# Reading a minibinder's interface with a putative pre-16S rRNA nuclease

Let's begin with the surface the binder covered. On this putative pre-16S rRNA nuclease from Gammaproteobacteria, it took in a threonine-rich loop, the strands on either side, and parts of the neighbouring helices.

Here is the target: MKHEVYIAFDYGLKKTGVAIAQSITKTASPLLSLKMNNGEPDWEDIDSIFENFKPNCAIFGMPKKQINEANSLAKRINNFSSKIEKRYEISIRFINEHLTSKIAKDKLKEQRQEGILLRQIKKGQIDSMAATIILQEWMNREEE

And here is the starting minibinder, 63 residues long: QIELGKLFMKKRLEVLEEAKKESFNEAARKILKKVIEEVKDDEEAKAEFKRQLEELAKRYKAQ

Here is the predicted structure of the unmutated complex.
Amino acid sequence: MKHEVYIAFDYGLKKTGVAIAQSITKTASPLLSLKMNNGEPDWEDIDSIFENFKPNCAIFGMPKKQINEANSLAKRINNFSSKIEKRYEISIRFINEHLTSKIAKDKLKEQRQEGILLRQIKKGQIDSMAATIILQEWMNREEE
Amino acid sequence: QIELGKLFMKKRLEVLEEAKKESFNEAARKILKKVIEEVKDDEEAKAEFKRQLEELAKRYKAQ
């Protein structure tokens, strides 16, 4: 069986959530939230992630709403993914994320109600969990 | 954050390797004990690894 490492980005202009997974375990985990300067990352931070995990496939959440020029986020996601592809020479995949932020919030609410993360839910945890849901859903769909 | 991610990835693989020798639940319990000792007072990390073990169990049993 081929061992692959997957990375997922929940791209944002101010923050980008990051998650990581392996093909063997098919289990996504939150990694961190990147601070973005109007959609531009500190590439040293991303280089460090790639050096440590050596992913060979990157998955990006893509919004479904196609509202002409108002869909500049989709254009930014495409630009960012292209930079990742060229810089690290890895495969790029997309998945629609209509419900991923809601799912991420619901998961954290469940954990809060169970007393696991009551006082420690931070904005970065929401971003990285959203990326985790993107990655887990992508892996689940690939089994179909 | 990176170091914790590396630890969790390694430990999930160890669960699958141990599950070849014993039941998945026994393997998961053994490895969870090691992770709890490794992360000590980090309750967020403990909860997250437990969540990952639940997802791993779903993938393992779906095979």
């Amino acid at each position: 069986m081929k061992h692959e490492v997957y990375i997922a980005f929940d791209y944002g202009l101010k923050k980008t959530g990051v998650a990581i997974a392996q093909s063997i375990t098919k289990t996504a985990s939150p990694l961190l939230s990147l601070k973005m300067n109007n959609g531009e990352p500190d590439w040293e931070d991303i280089d460090s992630i790639f050096e440590n995990f050596k992913p060979n496939c990157a998955i990006f959440g893509m919004p479904k709403k196609q509202i002409n020029e108002a869909n500049s986020l989709a254009k930014r996601i495409n630009n960012f993914s292209s930079k990742i592809e060229k810089r690290y020479e890895i495969s790029i995949r997309f998945i629609n994320e209509h419900l991923t932020s809601k799912i991420a919030k619901d998961k954290l609410k469940e954990q809060r109600q169970e007393g696991i993360l009551l006082r420690q839910i931070k904005k970065g945890q929401i971003d990285s969990m959203a990326a985790t849901i993107i990655l887990q859903e992508w892996m689940n769909r690939e089994e179909e | 954050q990176i170091e914790l991610g590396k630890l969790f990835m390694k430990k999930r693989l160890e669960v699958l390797e141990e599950a070849k020798k014993e039941s998945f639940n026994e393997a998961a319990r053994k490895i969870l004990k090691k992770v709890i000792e490794e992360v000590k007072d980090d309750e967020e990390a403990k909860a997250e690894f437990k969540r990952q073990l639940e997802e791993l169990a779903k993938r393992y049993k779906a095979q």

The binder's first helix ran from target Asn52 and Phe53 to the loop spanning Ile24 to Ala28. Its third helix met that same loop and reached toward the target's C-terminal end. All structures here were modelled, and every verdict on binding was predicted from those models, not measured. A script chose each mutation and applied it to the best design so far, which I'll call the current lead.

## p.Arg12Phe

We start in the binder's first helix, where phenylalanine replaced Arg12, a residue that lay against target Thr27 and hydrogen-bonded to its backbone. Predicted affinity fell sharply. The candidate could not be placed reliably on the target, perhaps because a nonpolar ring had little to offer this polar loop.

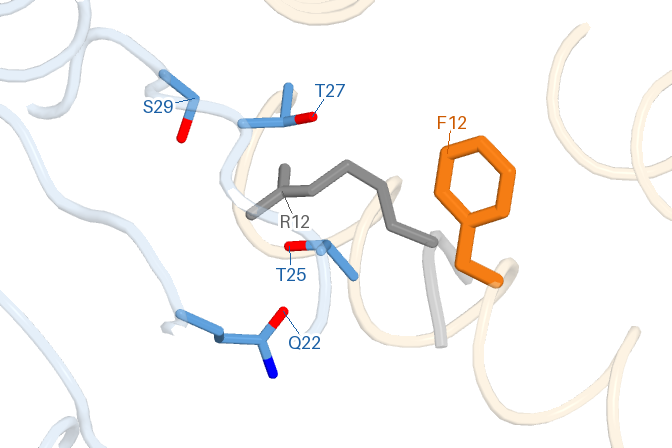
Here p.Arg12Phe is overlaid on the earlier pose, with the old side chain gray, the new one orange, and target Gln22, Thr25, Thr27 and Ser29 blue. Each close-up shows one of several predicted models, with close polar atoms joined by dashes; a bond that most other predictions lack is treated as absent in the text.

## p.Lys6Leu

Binder Lys6 hydrogen-bonded to target Asn52 and rested against both Asn52 and Phe53. With leucine in its place, the candidate scored far below the current lead, and no dependable binding geometry emerged. Leucine offered hydrocarbon for packing, but this site probably needed lysine's reach or its amino group.

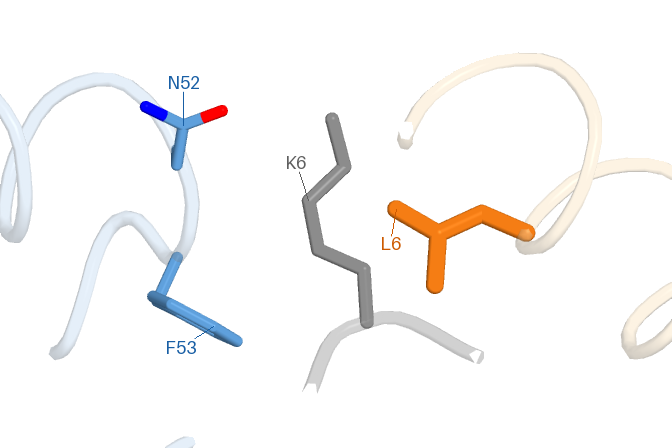
This overlay on the earlier pose shows p.Lys6Leu beside target Asn52 and Phe53.

## p.Glu48Asp

Now to the third helix, where binder Glu48 leaned on target Pro30. Shortening it to aspartate was predicted to be deleterious. Asp48 only grazed the proline, while binder Arg12 lost its packing against Thr27 and binder Arg51 lost its bond to the Ala28 backbone. The charge was unchanged, so length seemed to matter.

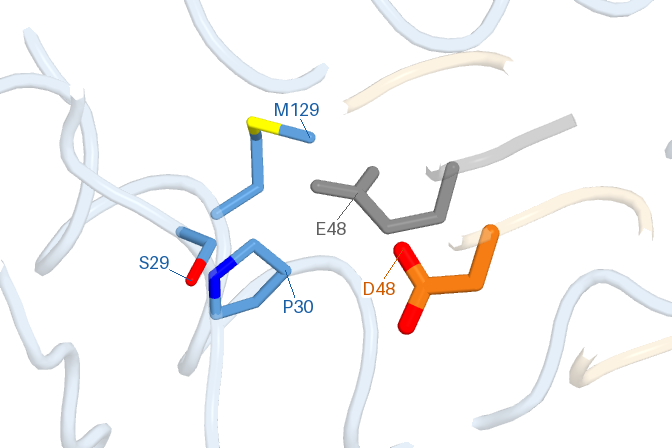
Target Ser29, Pro30 and Met129 are drawn around p.Glu48Asp.

## p.Arg12Tyr

This candidate put tyrosine in place of binder Arg12, the partner of target Thr27. The mutation was expected to hurt badly, and the model found no convincing arrangement. Tyrosine's hydroxyl can donate a hydrogen bond, which suggested that the ring's bulk or rigidity was part of the trouble.

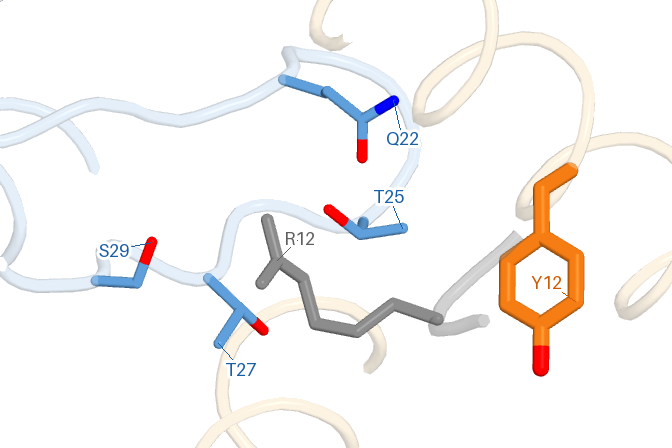
Laid onto the earlier pose, p.Arg12Tyr appears with target Gln22, Thr25, Thr27 and Ser29.

## p.Gln1Ser

At the binder's N-terminus, serine replaced Gln1, which only brushed target Leu31 and Leu32. Predicted affinity rose, and this candidate became the current lead. Ser1 formed a backbone-to-backbone hydrogen bond with Leu31, on a target strand, although binder Ala47 lost contact with target Ile116. A shorter side chain may have let the two backbones approach.

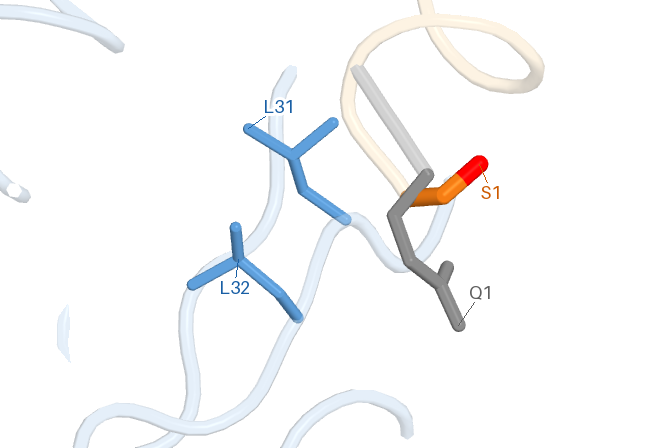
The view centres on p.Gln1Ser and target Leu31 and Leu32.

## p.Glu55Lys

In the current lead's third helix, Glu55 touched target Thr27 and Gln136 and hydrogen-bonded to the latter. Reversing its charge with lysine was predicted to be strongly deleterious. There was no trustworthy complex to inspect, but lysine's side chain cannot accept a hydrogen bond as glutamate's can, and that may have contributed.

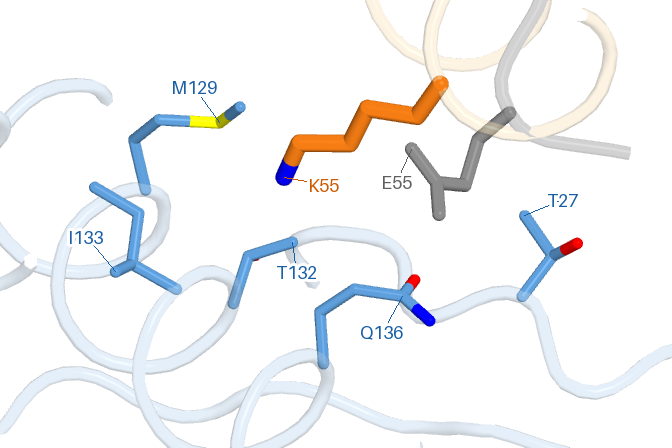
On the earlier pose, p.Glu55Lys is shown with target Thr27, Met129, Thr132, Ile133 and Gln136.

## p.Leu13Lys

Lysine next replaced binder Leu13, which nestled against target Gln22, Ile24 and Thr25 from the first helix. Predicted affinity fell steeply, and the binder's placement became uncertain. The likely cost was putting a charge where a branched hydrocarbon had covered the nonpolar Ile24.

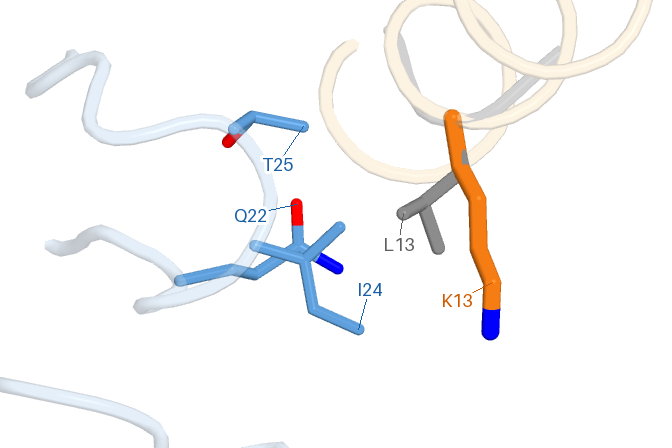
Target Gln22, Ile24 and Thr25 frame p.Leu13Lys, overlaid on the earlier pose.

## p.Arg59Ala

Consider binder Arg59, near the end of the third helix. It lay against target Lys26, hydrogen-bonded to Asn140 and formed a salt bridge with Glu143. Cutting it back to alanine was expected to help, and the mutation was carried forward.

Ala59 hardly reached target Thr25 and Lys26. Elsewhere, binder Gln52 gained a hydrogen bond to Ser29, while binder Arg12 lost its bond to the Thr27 backbone. These contacts did not readily explain the gain.

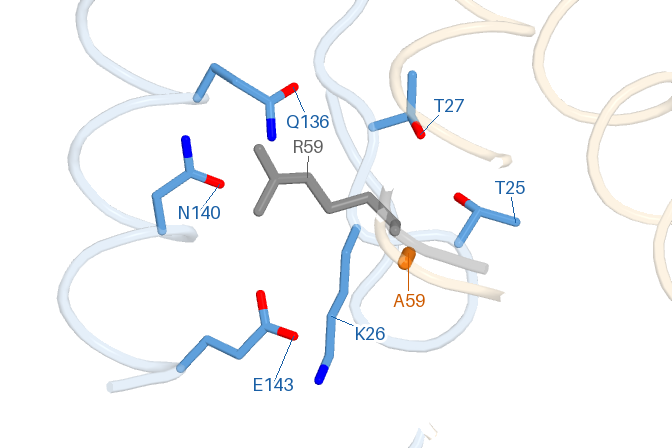
Here is p.Arg59Ala with target Thr25, Lys26, Thr27, Gln136, Asn140 and Glu143.

## p.Arg51Glu

Glutamate replaced binder Arg51, a third-helix residue that bonded to the target's Ala28 backbone and rested on Met129. This candidate scored far below the current lead. Glu51 instead met target Ile116 and Leu117 and formed a salt bridge with Arg119. Meanwhile binder Ser1 lost its bond to Leu31, and binder Arg12 left Thr25 and Thr27. Without arginine's hydrogen-bond donor, the binder apparently shifted on the surface.

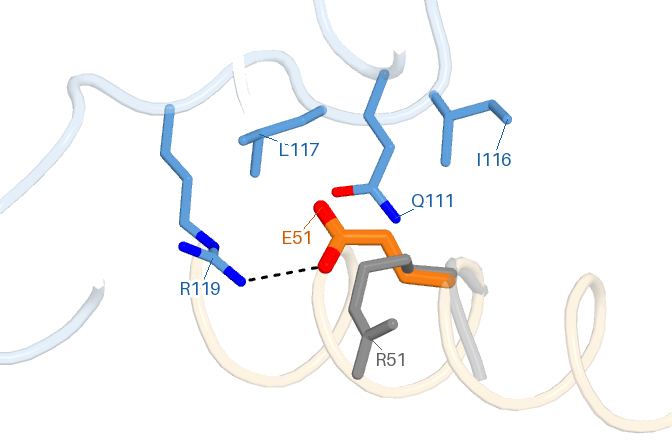
With the old binder laid onto the new pose, p.Arg51Glu appears beside target Gln111, Ile116, Leu117 and Arg119.

## p.Met9Phe

Back in the first helix, binder Met9 fitted against target Ile20, Gln22 and Phe53. When it became phenylalanine, predicted affinity fell a long way. Yet Phe9 kept those partners and added Val5 and Ala21, and binder Arg12 gained hydrogen bonds to Thr25 and the Thr27 backbone. The contacts left the result unexplained, though a rigid ring may have fitted less comfortably than flexible methionine.

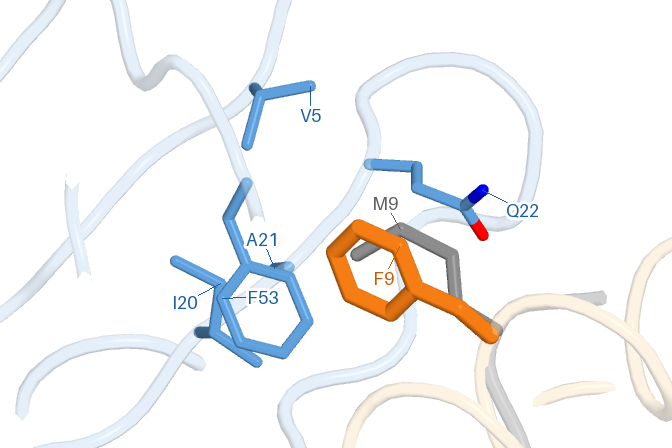
Target Val5, Ile20, Ala21, Gln22 and Phe53 surround p.Met9Phe.

## p.Arg12Gln

In the current lead, Arg12 lay against target Thr25 and Thr27 without hydrogen-bonding to either. Glutamine here was predicted to be beneficial, and it joined Ser1 and Ala59 in the current lead.

Gln12 kept the packing and bonded to target Gln22, Thr25 and the Thr27 backbone. A backbone hydrogen bond also appeared between binder Met9 and target Gln22. A flexible amide, able both to donate and to accept, seemed a better match for this loop than arginine or either ring.

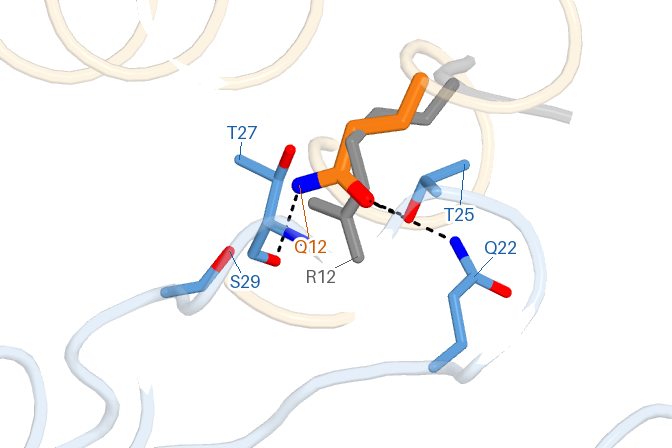
This close-up shows p.Arg12Gln with target Gln22, Thr25, Thr27 and Ser29.

## p.Val15Leu

Binder Val15, in the first helix, had no consistent contact with the target. Exchanging it for leucine was predicted to be neutral, so valine stayed. Leu15 found no lasting partner either, which probably accounted for the result, although binder Gln52 lost its packing against target Ser29.

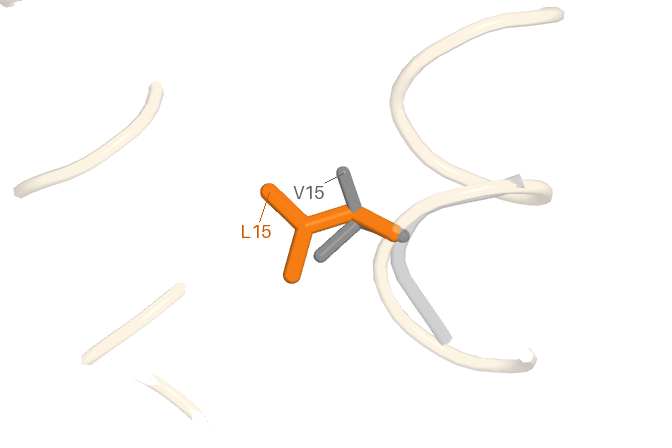
Here p.Val15Leu appears with no target residue near enough to draw.

## p.Ala59Thr

Threonine then replaced binder Ala59, which just skimmed target Thr25 and Lys26. The candidate scored about level with the current lead and was not kept. Thr59 bonded to the Thr25 backbone and binder Glu55 to target Gln136, but the backbone hydrogen bond between binder Leu56 and target Thr27 disappeared. Gains and losses may have cancelled.

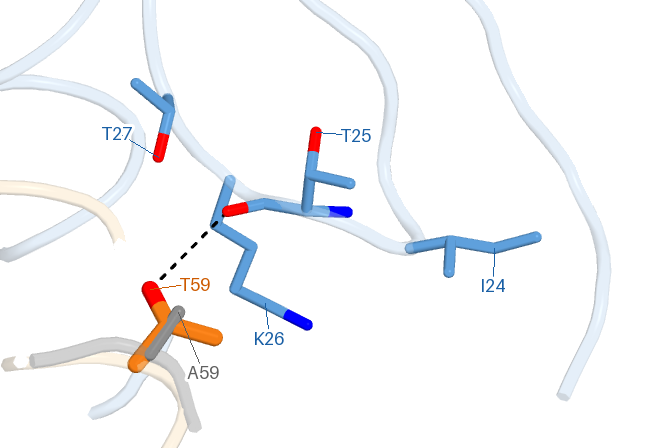
Target Ile24, Thr25, Lys26 and Thr27 accompany p.Ala59Thr.

## p.Ser1Asn

Binder Ser1, joined backbone to backbone with target Leu31, became asparagine. Predicted affinity held about steady, and serine was retained. Asn1 made the same bond, suggesting that either residue, both shorter than the original glutamine, could support this main-chain contact.

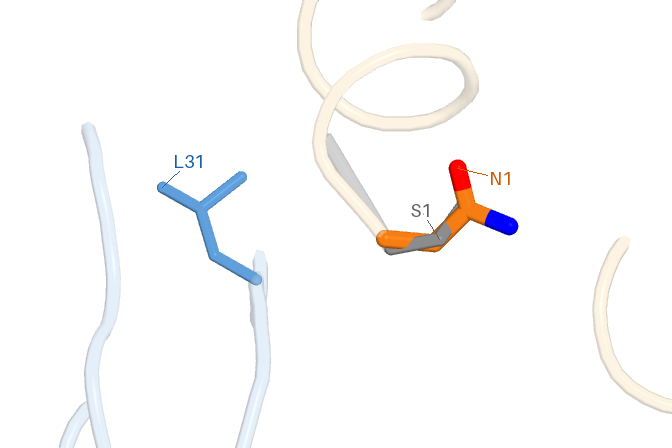
This view pairs p.Ser1Asn with target Leu31.

## p.Lys6Leu

Leucine replaced binder Lys6 again, now alongside Ser1, Gln12 and Ala59. The lysine had still been bonding to target Asn52 and lying against it and Phe53. The mutation was expected to hurt severely, and it left no credible bound structure. The changes elsewhere apparently had not made lysine dispensable.

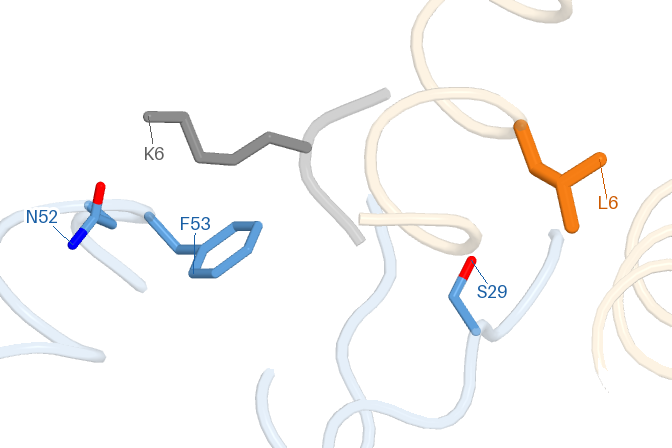
Overlaid on the earlier pose, p.Lys6Leu sits with target Ser29, Asn52 and Phe53.

## p.Ala59Arg

This candidate restored arginine in place of binder Ala59, with its faint contacts to target Thr25 and Lys26. The reversion was predicted to be neutral, and alanine remained.

Arg59 recovered its interactions with target Lys26, Asn140 and Glu143 and added a bond to the Lys26 backbone. As with threonine, binder Glu55 gained its bond to Gln136 and binder Leu56 lost its bond to Thr27. Alanine's earlier advantage may therefore have depended on context, since binder position 12 had changed in between.

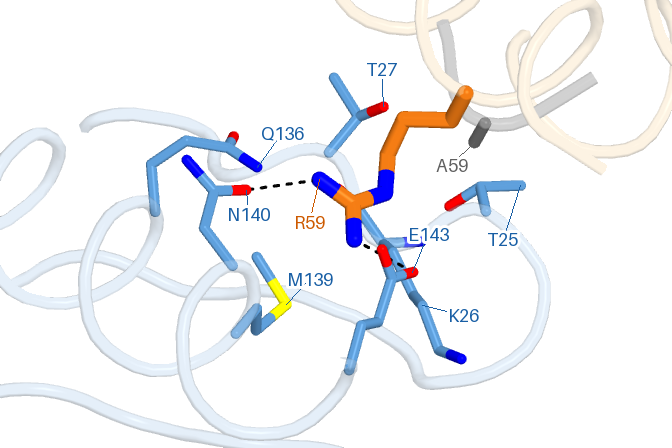
Around p.Ala59Arg are target Thr25, Lys26, Thr27, Gln136, Met139, Asn140 and Glu143.

## p.Gln12Thr

Binder Gln12, hydrogen-bonded to target Gln22, Thr25 and the Thr27 backbone, was changed to threonine. Predicted affinity fell heavily, and the model could not settle on a complex. Polarity alone seemed insufficient, as threonine was probably too short to reach those partners.

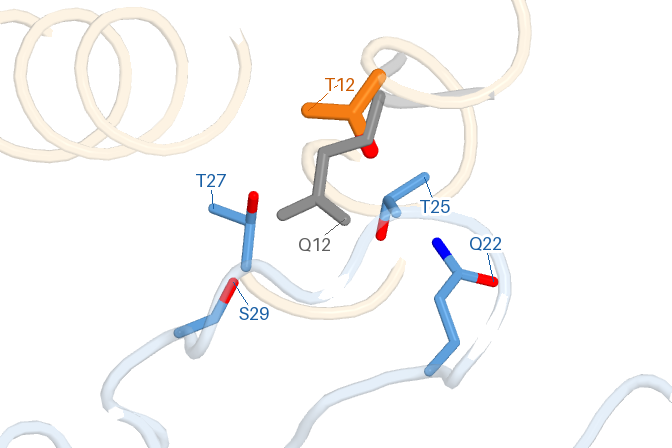
The earlier pose carries an overlay of p.Gln12Thr, with target Gln22, Thr25, Thr27 and Ser29.

## p.Leu16Tyr

One helical turn further on, tyrosine replaced binder Leu16, which covered target Ile24 and Thr25. Predicted affinity scarcely moved, so leucine stayed. Tyr16 touched the same pair, while binder Leu13 lost contact with Thr25. This edge of the interface seemed to have room for a ring without rewarding it.

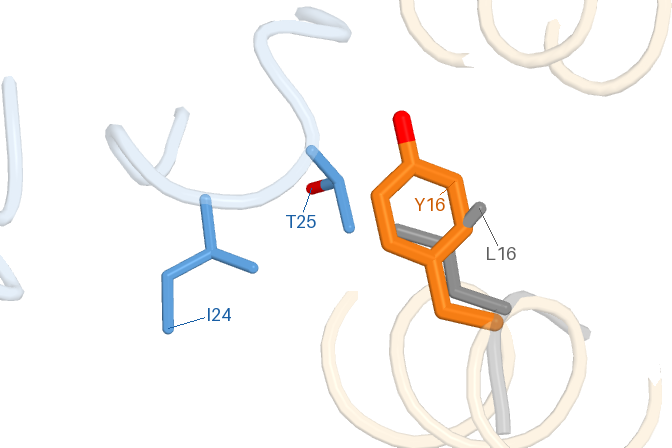
Target Ile24 and Thr25 are shown beside p.Leu16Tyr.

## p.Gln1Ser + p.Arg12Gln + p.Arg59Ala

The best design overall carried these three mutations. It scored far above the starting binder, and its interface was modelled with confidence.

Here is its sequence: SIELGKLFMKKQLEVLEEAKKESFNEAARKILKKVIEEVKDDEEAKAEFKRQLEELAKAYKAQ

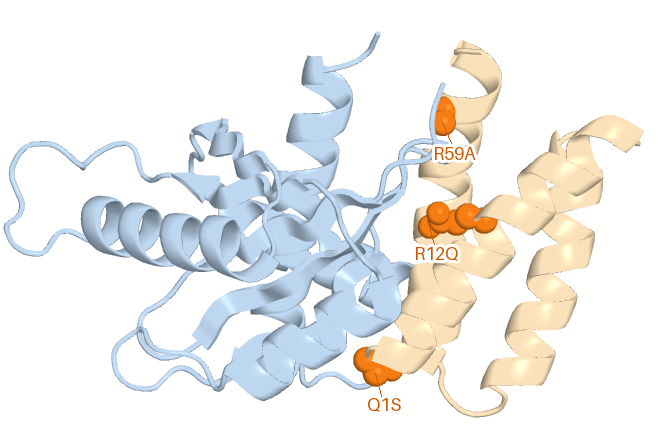
The whole complex shows the target in pale blue and the binder in pale orange, with the side chains from p.Gln1Ser + p.Arg12Gln + p.Arg59Ala as orange spheres.

So what did this target want from a binder? Along the first helix, the predictions favored lysine at position 6 for target Asn52 and Phe53, flexible methionine at 9 against Ile20 and Phe53, and nonpolar leucine at 13 against Ile24. At 12 they favored glutamine, long enough to hydrogen-bond into the loop. At position 1, serine or asparagine allowed a backbone bond to target Leu31.

Along the third helix, they favored glutamate at 48 to reach target Pro30, arginine at 51 for the Ala28 backbone, and glutamate at 55 beside Gln136. Binder positions 15, 16 and 59 tolerated the alternatives tried in the best design.

The predictions argued against aromatic rings at binder positions 9 and 12, leucine at 6, shorter side chains at 12 and 48, lysine at 13, and charge reversals at 51 and 55. Extra contacts alone did not ensure higher predicted affinity, and this surface seemed to prefer side chains whose length and hydrogen-bonding groups matched its loop and flanking strands.